User: The target is a DUF2442 domain-containing protein from Pseudomonadota.

Target sequence: MFPDVIAVETLPDYCLLLTFANNEQKRFDMKPYLHATVFQPLKDPNIFNRAHVDYGTVAWSDDIDIAPETLYSLSV

Starting minibinder: MRVIFVLFNLEEMIESVAKRAIKILKDGRNEVIIIIQNPKEEDVEKFMEKLKELGDVELEKEVKPGFTRVTIRR

Backbone model:
Amino acid sequence: MFPDVIAVETLPDYCLLLTFANNEQKRFDMKPYLHATVFQPLKDPNIFNRAHVDYGTVAWSDDIDIAPETLYSLSV
Amino acid sequence: MRVIFVLFNLEEMIESVAKRAIKILKDGRNEVIIIIQNPKEEDVEKFMEKLKELGDVELEKEVKPGFTRVTIRR
Repeated sequence: MFPDVIAVETLPDYCLLLTFANNEQKRFDMKPYLHATVFQPLKDPNIFNRAHVDYGTVAWSDDIDIAPETLYSLSV
Repeated sequence: MRVIFVLFNLEEMIESVAKRAIKILKDGRNEVIIIIQNPKEEDVEKFMEKLKELGDVELEKEVKPGFTRVTIRR
């Protein structure tokens, strides 16, 4: 039902430019979620800039990712 | 190796996320971890029921301040 992420690019101010398998391109603002304990490491730009596609979604490390369903639902 | 997924909204995506988790396990991973930010407990229960319906898996739930972690093992 929800499309996979097929590309990600980091944008200024903790934003992501996402391309989905249905060819939609959307922007996701990560800032509201940086206060969650699991995402606090992303405040470091060196970690945030490691965003890449893995398993059809965006991951920063083995321990930090977001489900593609969440990205599609909350991106604009 | 394990895969960790972080979710912010479970309600509308229970089936999709459950199917994805089961597929990852069938593809050779031995563990999937779903971290759900501030979930409704009702939705977590539905998610776990869907996982059991879709696969023969072991489930562990840990409720923590601010999130629930569900571990799924083949």

All the binding outcomes here are predictions drawn from modeled target–binder complexes, not measurements.

Would Val17→Ile in the binder's first helix, with Gln37→Lys in its second strand, hurt its grip?

Advisor: Yes, the pair is predicted to weaken binding. Neither the starting design nor this variant settles into a reliable pose, so no contacts explain the difference. The start remains the baseline.

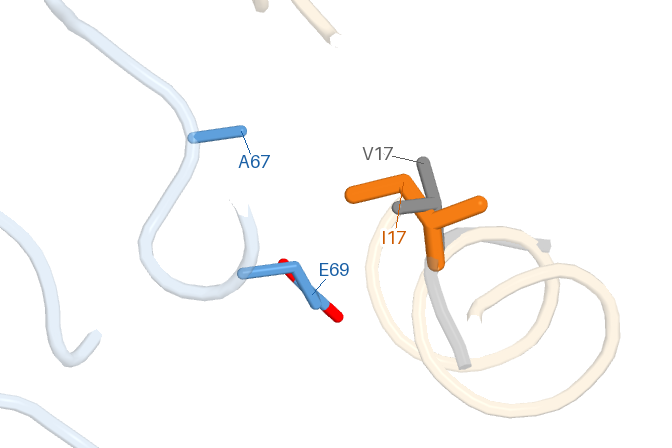
Val17→Ile near target Ala67 and Glu69, with the old side chain gray, the new one orange and target residues blue. Dashes in these pictures mark polar contacts in a single prediction; the text follows the consensus of the predictions, so the two can differ.

User: Is Asn9→Ile in a loop, with Glu58→Ser in the third strand, worth synthesizing for tighter binding?

Advisor: Likely so: predicted binding improves greatly, and both mutations enter the baseline. The binder now has a defined pose, yet neither new residue touches the target consistently. The benefit may be indirect, and neither mutation can be credited alone.

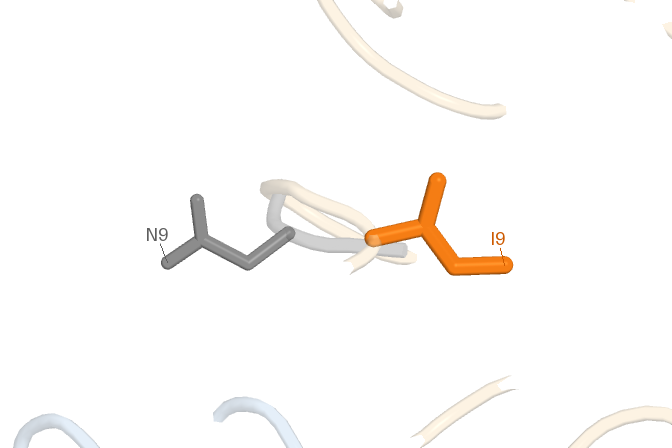
Asn9→Ile, with the old binder laid onto the new pose.

User: Does binding survive the loop mutation Arg29→Leu intact?

Advisor: No, it weakens in the model. Arg29 forms a salt bridge with target Asp62, which uncharged leucine cannot do. Binder Lys23 also loses its contact with target Tyr55. The baseline keeps arginine.

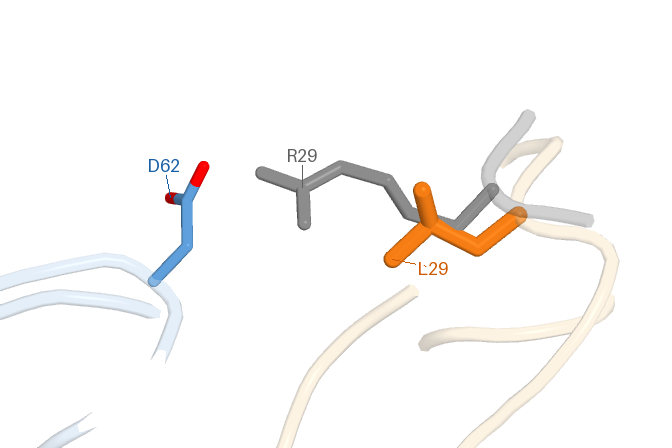
Arg29→Leu with target Asp62.

User: Should Phe5→Met in the first strand, plus Met13→Arg in the first helix, raise or lower affinity?

Advisor: They are expected to lower it sharply, leaving no dependable pose. Phe5 rests against target Val38 and Phe39, while Met13 lies against target Phe2 and Glu69. Losing the ring or adding charge beside target Phe2 could each be responsible.

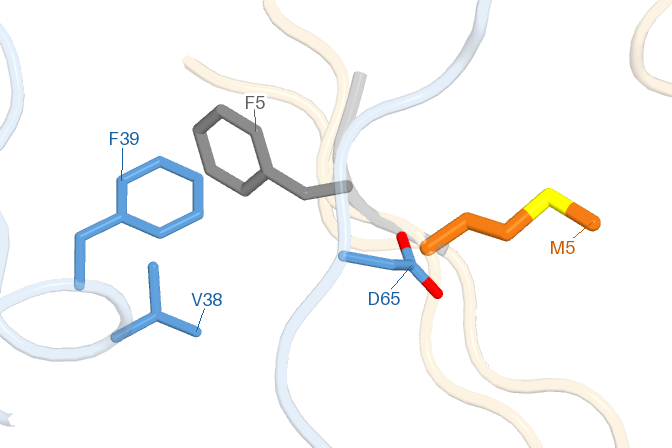
Phe5→Met laid onto the earlier pose, with target Val38, Phe39 and Asp65.

User: Would the loop variant Phe8→Asn outcompete the baseline?

Advisor: No, it is predicted to lose badly. Phe8 covers target Ser73 and Leu74, and with asparagine the pose becomes uncertain. A small polar side chain probably cannot replace that broad nonpolar surface.

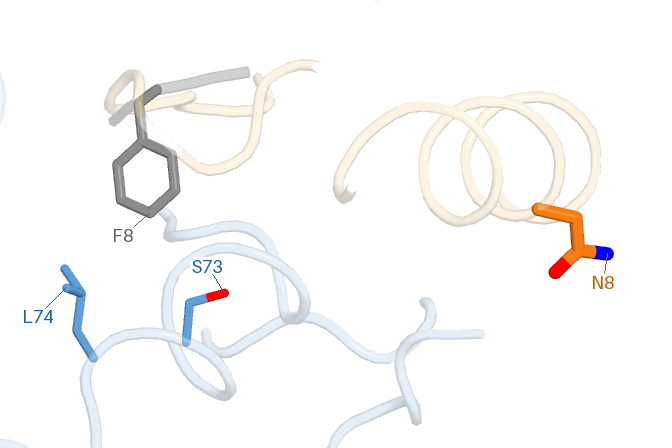
Phe8→Asn laid onto the earlier pose, with target Ser73 and Leu74.

User: Would Leu7→Gly, in the same loop, loosen the binder's hold?

Advisor: No, it improves predicted binding and joins the baseline. Leu7 contacts target Tyr33 and Thr70, with a backbone hydrogen bond to the latter, whereas glycine only grazes Thr70.

The first strand also shifts. Binder Val3 moves a backbone hydrogen bond from target Asp62 to Asp63, and binder Arg2 trades its bond to target Thr57 for one to the Asp62 backbone. Glycine's small size and flexibility may let the strand seat better.

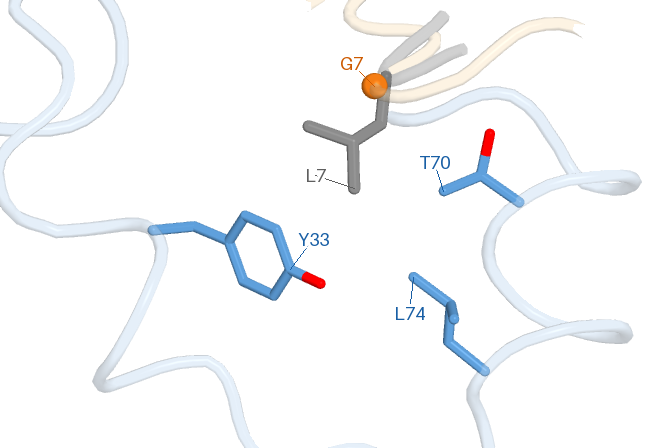
Leu7→Gly with target Tyr33, Thr70 and Leu74.

User: If I want tighter binding, is Phe5→Asp worth making?

Advisor: No, it is predicted to bind far worse, with no clear pose. In this baseline, Phe5 nestles among target Tyr33, Phe39 and Ile66 while its backbone pairs with target Asp65 and Ala67. Aspartate would put a charge in that hydrophobic pocket, likely at a high cost in lost hydration.

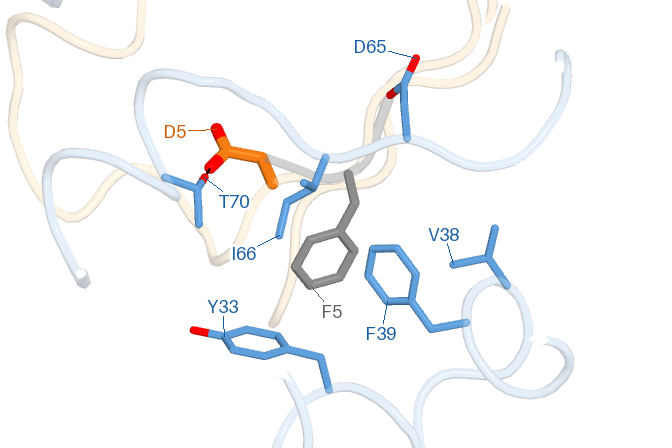
Phe5→Asp with target Tyr33, Phe39, Ile66 and their neighbors.

User: Does binding hold up if Phe5→Asp comes with Arg2→His in the same strand?

Advisor: No, modeled binding drops steeply and the pose is again unresolved. Arg2 forms salt bridges with target Asp54 and Asp65, which shorter, mostly neutral histidine is unlikely to keep. Since Asp5 alone already disrupts the pose, this round says little about histidine.

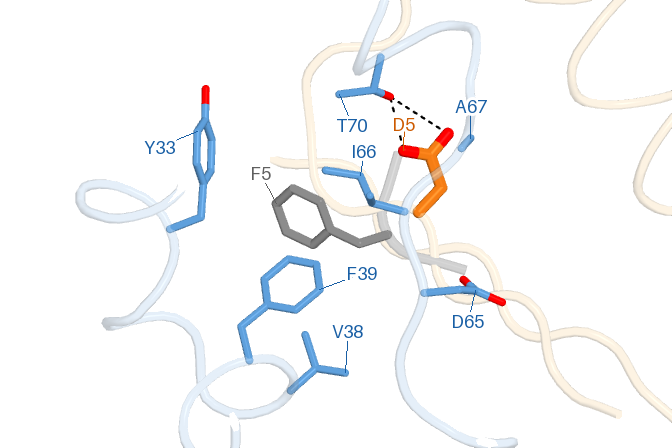
Phe5→Asp in the double variant, with target Tyr33, Phe39, Ile66 and their neighbors.

User: Is Met1→Gly, at the binder's N-terminus, expected to enhance or reduce affinity?

Advisor: It is expected to reduce it, so methionine stays. Either residue only brushes target Asp63, but binder Phe8 loses its contacts with target Ser73 and Leu74. That loss may matter, though how the terminus causes it is unclear.

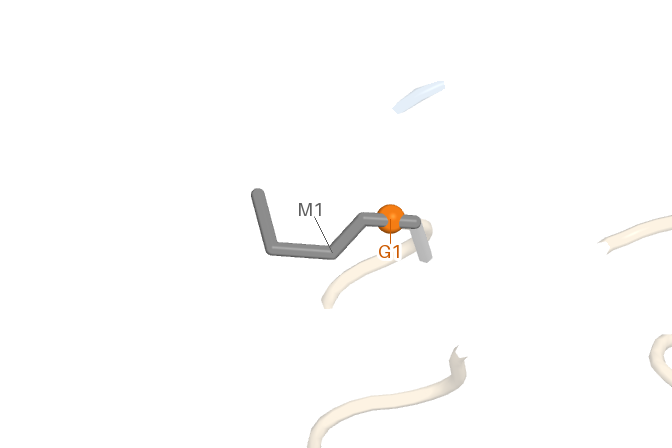
Met1→Gly, with no target residue close enough to draw.

User: Would Phe5→Leu with the helix mutation Lys23→Val beat the baseline?

Advisor: No, the prediction puts it far behind, without a trustworthy pose. Leucine is hydrophobic but may underfill Phe5's pocket, and valine may be too short to lie against target Tyr55 as Lys23 does. Their effects cannot be separated here.

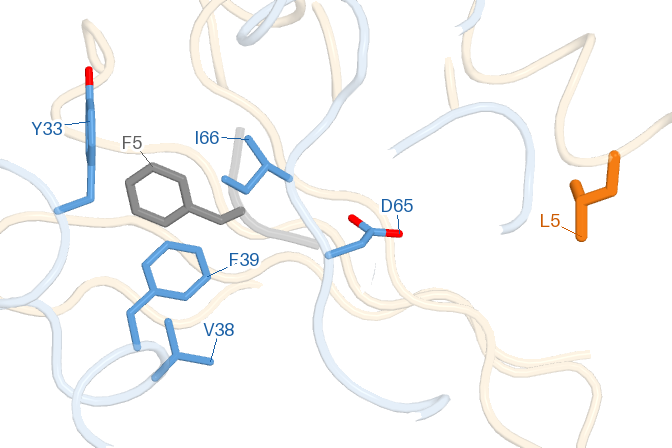
Phe5→Leu laid onto the earlier pose, with target Tyr33, Val38, Phe39, Asp65 and Ile66.

User: Would Lys23→Met alone hurt binding?

Advisor: Yes, severely, according to the model, which no longer places the binder reliably. Methionine is long enough in principle to replace lysine against target Tyr55. That suggests the positive charge matters, perhaps because this target face is acidic.

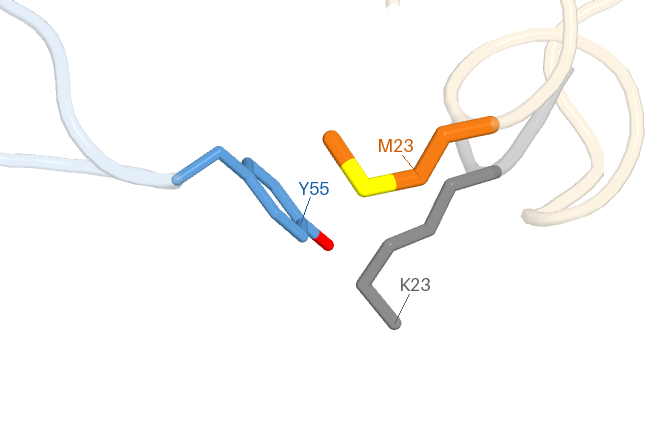
Lys23→Met with target Tyr55.

User: Is Ile4→Tyr, in the first strand, a candidate for synthesis?

Advisor: No, its predicted binding is much worse. Ile4 contacts target Asp65 and Ala67. Tyrosine keeps Ala67, reaches target Thr57 and hydrogen-bonds to target Glu69, but leaves Asp65. Meanwhile, binder Arg2 and Val3 lose hydrogen bonds to the backbones of target Asp62 and Asp63, respectively. The bulky ring may disturb strand pairing more than its new contacts can repay.

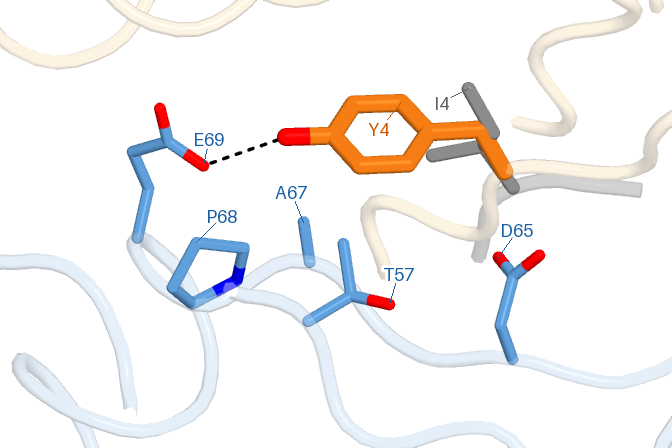
Ile4→Tyr with target Thr57, Asp65, Ala67, Pro68 and Glu69.

User: Does binding survive Val17→Ile on its own?

Advisor: Yes, and it is predicted to improve greatly, making this the new baseline. Valine hardly reaches target Glu69, whereas isoleucine sits against it, its extra carbon probably filling a gap. The first round paired this mutation with Gln37→Lys in a design lacking a settled pose, so either difference could have masked the benefit.

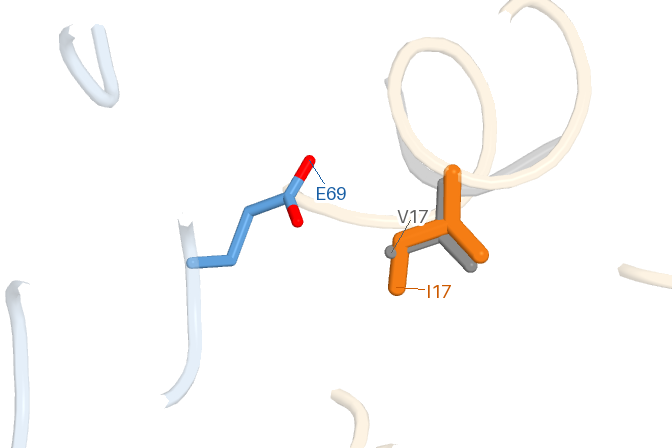
Val17→Ile with target Glu69.

User: Which way should Val3→Ile in the first strand, plus Gln37→Ser, move affinity?

Advisor: It is expected to fall sharply. Ile3 retains valine's contact with target Val38 and its backbone bonds to target Asp63 and Asp65. Ser37 loses only a glancing contact with target Tyr33, and binder Ile4 gains one with target Ala67. These small changes do not explain so large a drop.

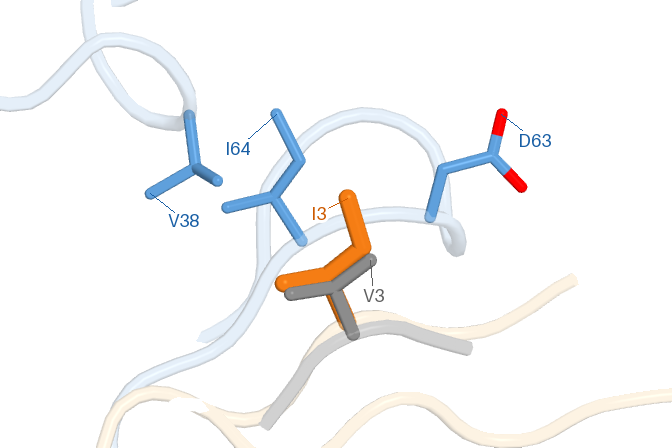
Val3→Ile with target Val38, Asp63 and Ile64.

User: Would Phe5→Gln with the helix mutation Arg20→Gly outcompete the baseline?

Advisor: No, it should lose heavily, and no convincing pose is predicted. Glutamine brings a polar group to Phe5's hydrophobic pocket. Glycine removes Arg20's contact with target Tyr55 and salt bridge to target Asp65, and may loosen the helix. Either could suffice.

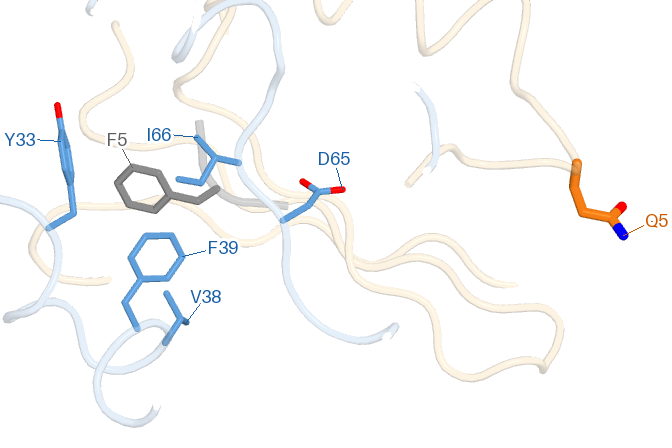
Phe5→Gln laid onto the earlier pose, with target Tyr33, Val38, Phe39, Asp65 and Ile66.

User: Would Arg20→Gln together with Arg29→Gln weaken the grip?

Advisor: Yes, predicted binding is far weaker and the pose becomes doubtful. Arg20 pairs with target Asp65, and Arg29 now hydrogen-bonds to the target Asp62 backbone. Glutamine can hydrogen-bond but is shorter and neutral, so lost reach and charge are plausible causes, with each position's share unknown.

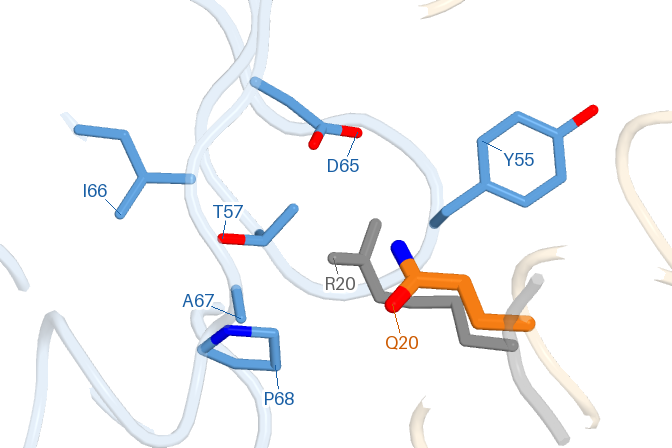
Arg20→Gln with target Tyr55, Asp65 and their neighbors.

User: Is Arg2→Gln worth synthesizing?

Advisor: No, it is predicted to bind much worse and has no reliable pose. Glutamine cannot reproduce Arg2's salt bridges to target Asp54 and Asp65. As a lone mutation, it suggests that this acidic cluster needs a long, positive partner.

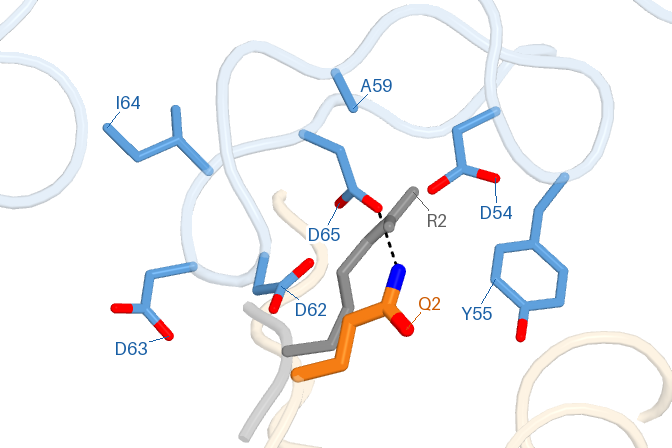
Arg2→Gln with target Asp54, Asp63, Asp65 and their neighbors.

User: Does binding come through Met13→Ile and Ser16→His, both in the first helix, intact?

Advisor: No, it weakens in the prediction. Ile13 still contacts target Phe2 and Glu69, and His16 keeps serine's hydrogen bond to Glu69. However, binder Glu12 loses target Phe2, binder Ile17 loses Glu69, and binder Phe8 shifts from target Leu74 toward Glu69 and Thr70. The new shapes may nudge the helix out of its best fit.

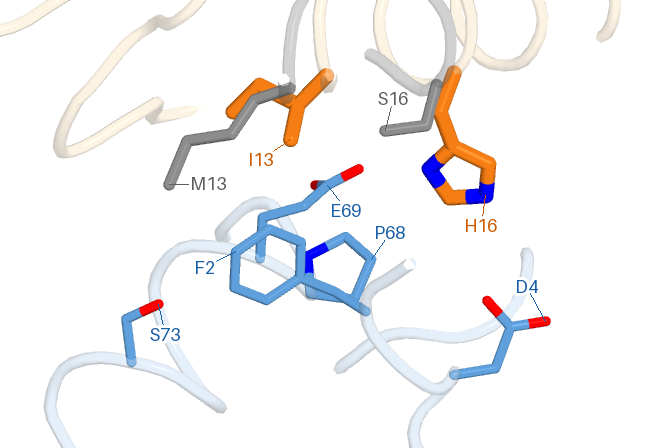
Met13→Ile and Ser16→His with target Phe2, Glu69 and their neighbors.

User: Is Met1→Gln likely to enhance or reduce affinity?

Advisor: A reduction is expected. Glutamine, like methionine, only skims target Asp63. Binder Ile4 gains contact with target Ala67, the backbone bond to target Thr70 passes from binder Gly7 to Val6, and binder Phe8 loses target Ser73. As with glycine here, the cost may arise indirectly around Phe8.

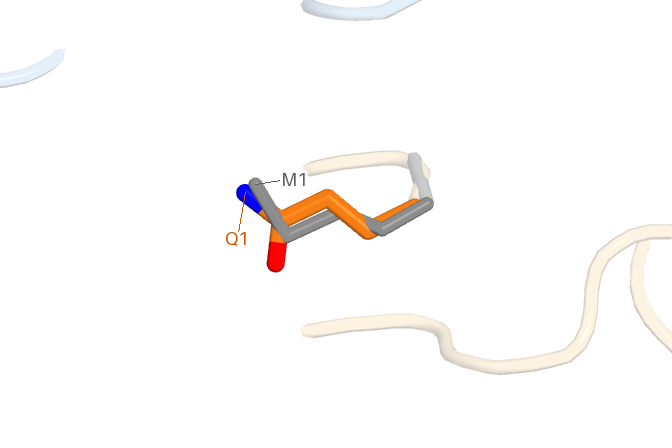
Met1→Gln, with no target residue close enough to draw.

User: Which design is best overall, and what does this target want?

Advisor: The best carries Leu7→Gly, Asn9→Ile, Val17→Ile and Glu58→Ser. It has a confidently modeled interface and far better predicted binding than the start.

Final sequence: MRVIFVGFILEEMIESIAKRAIKILKDGRNEVIIIIQNPKEEDVEKFMEKLKELGDVSLEKEVKPGFTRVTIRR

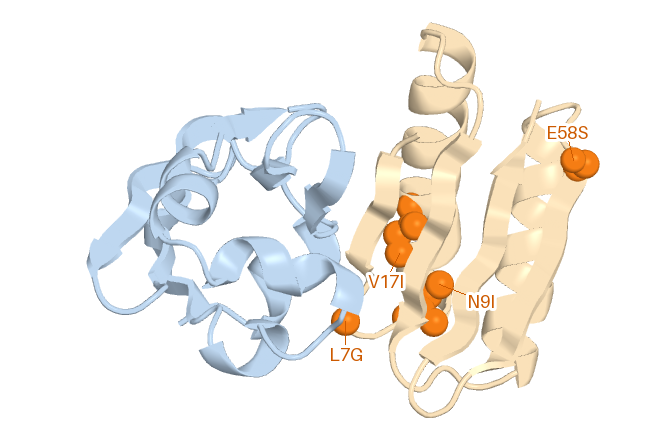
The final complex, with the target pale blue, the binder pale orange and side chains that differ from the start as orange spheres.

The predictions favor a first strand that pairs through binder Val3 and Phe5 with the backbone of target Asp63, Asp65 and Ala67. They favor aromatic rings at binder position 5, against target Tyr33, Phe39 and Ile66, and at position 8, against target Ser73 and Leu74. Flexible glycine suits position 7, and isoleucine at 17 fits against target Glu69, alongside binder Met13 and Ser16.

They also favor long, positive side chains: binder Arg2 at target Asp54 and Asp65, Lys23 at target Tyr55, Arg29 at target Asp62 and, though it is never changed alone, Arg20 at target Asp65. They argue against neutralizing those charges, putting small polar residues in place of either phenylalanine, placing a bulky ring at position 4, or treating Met1 as free to change because it makes so little contact.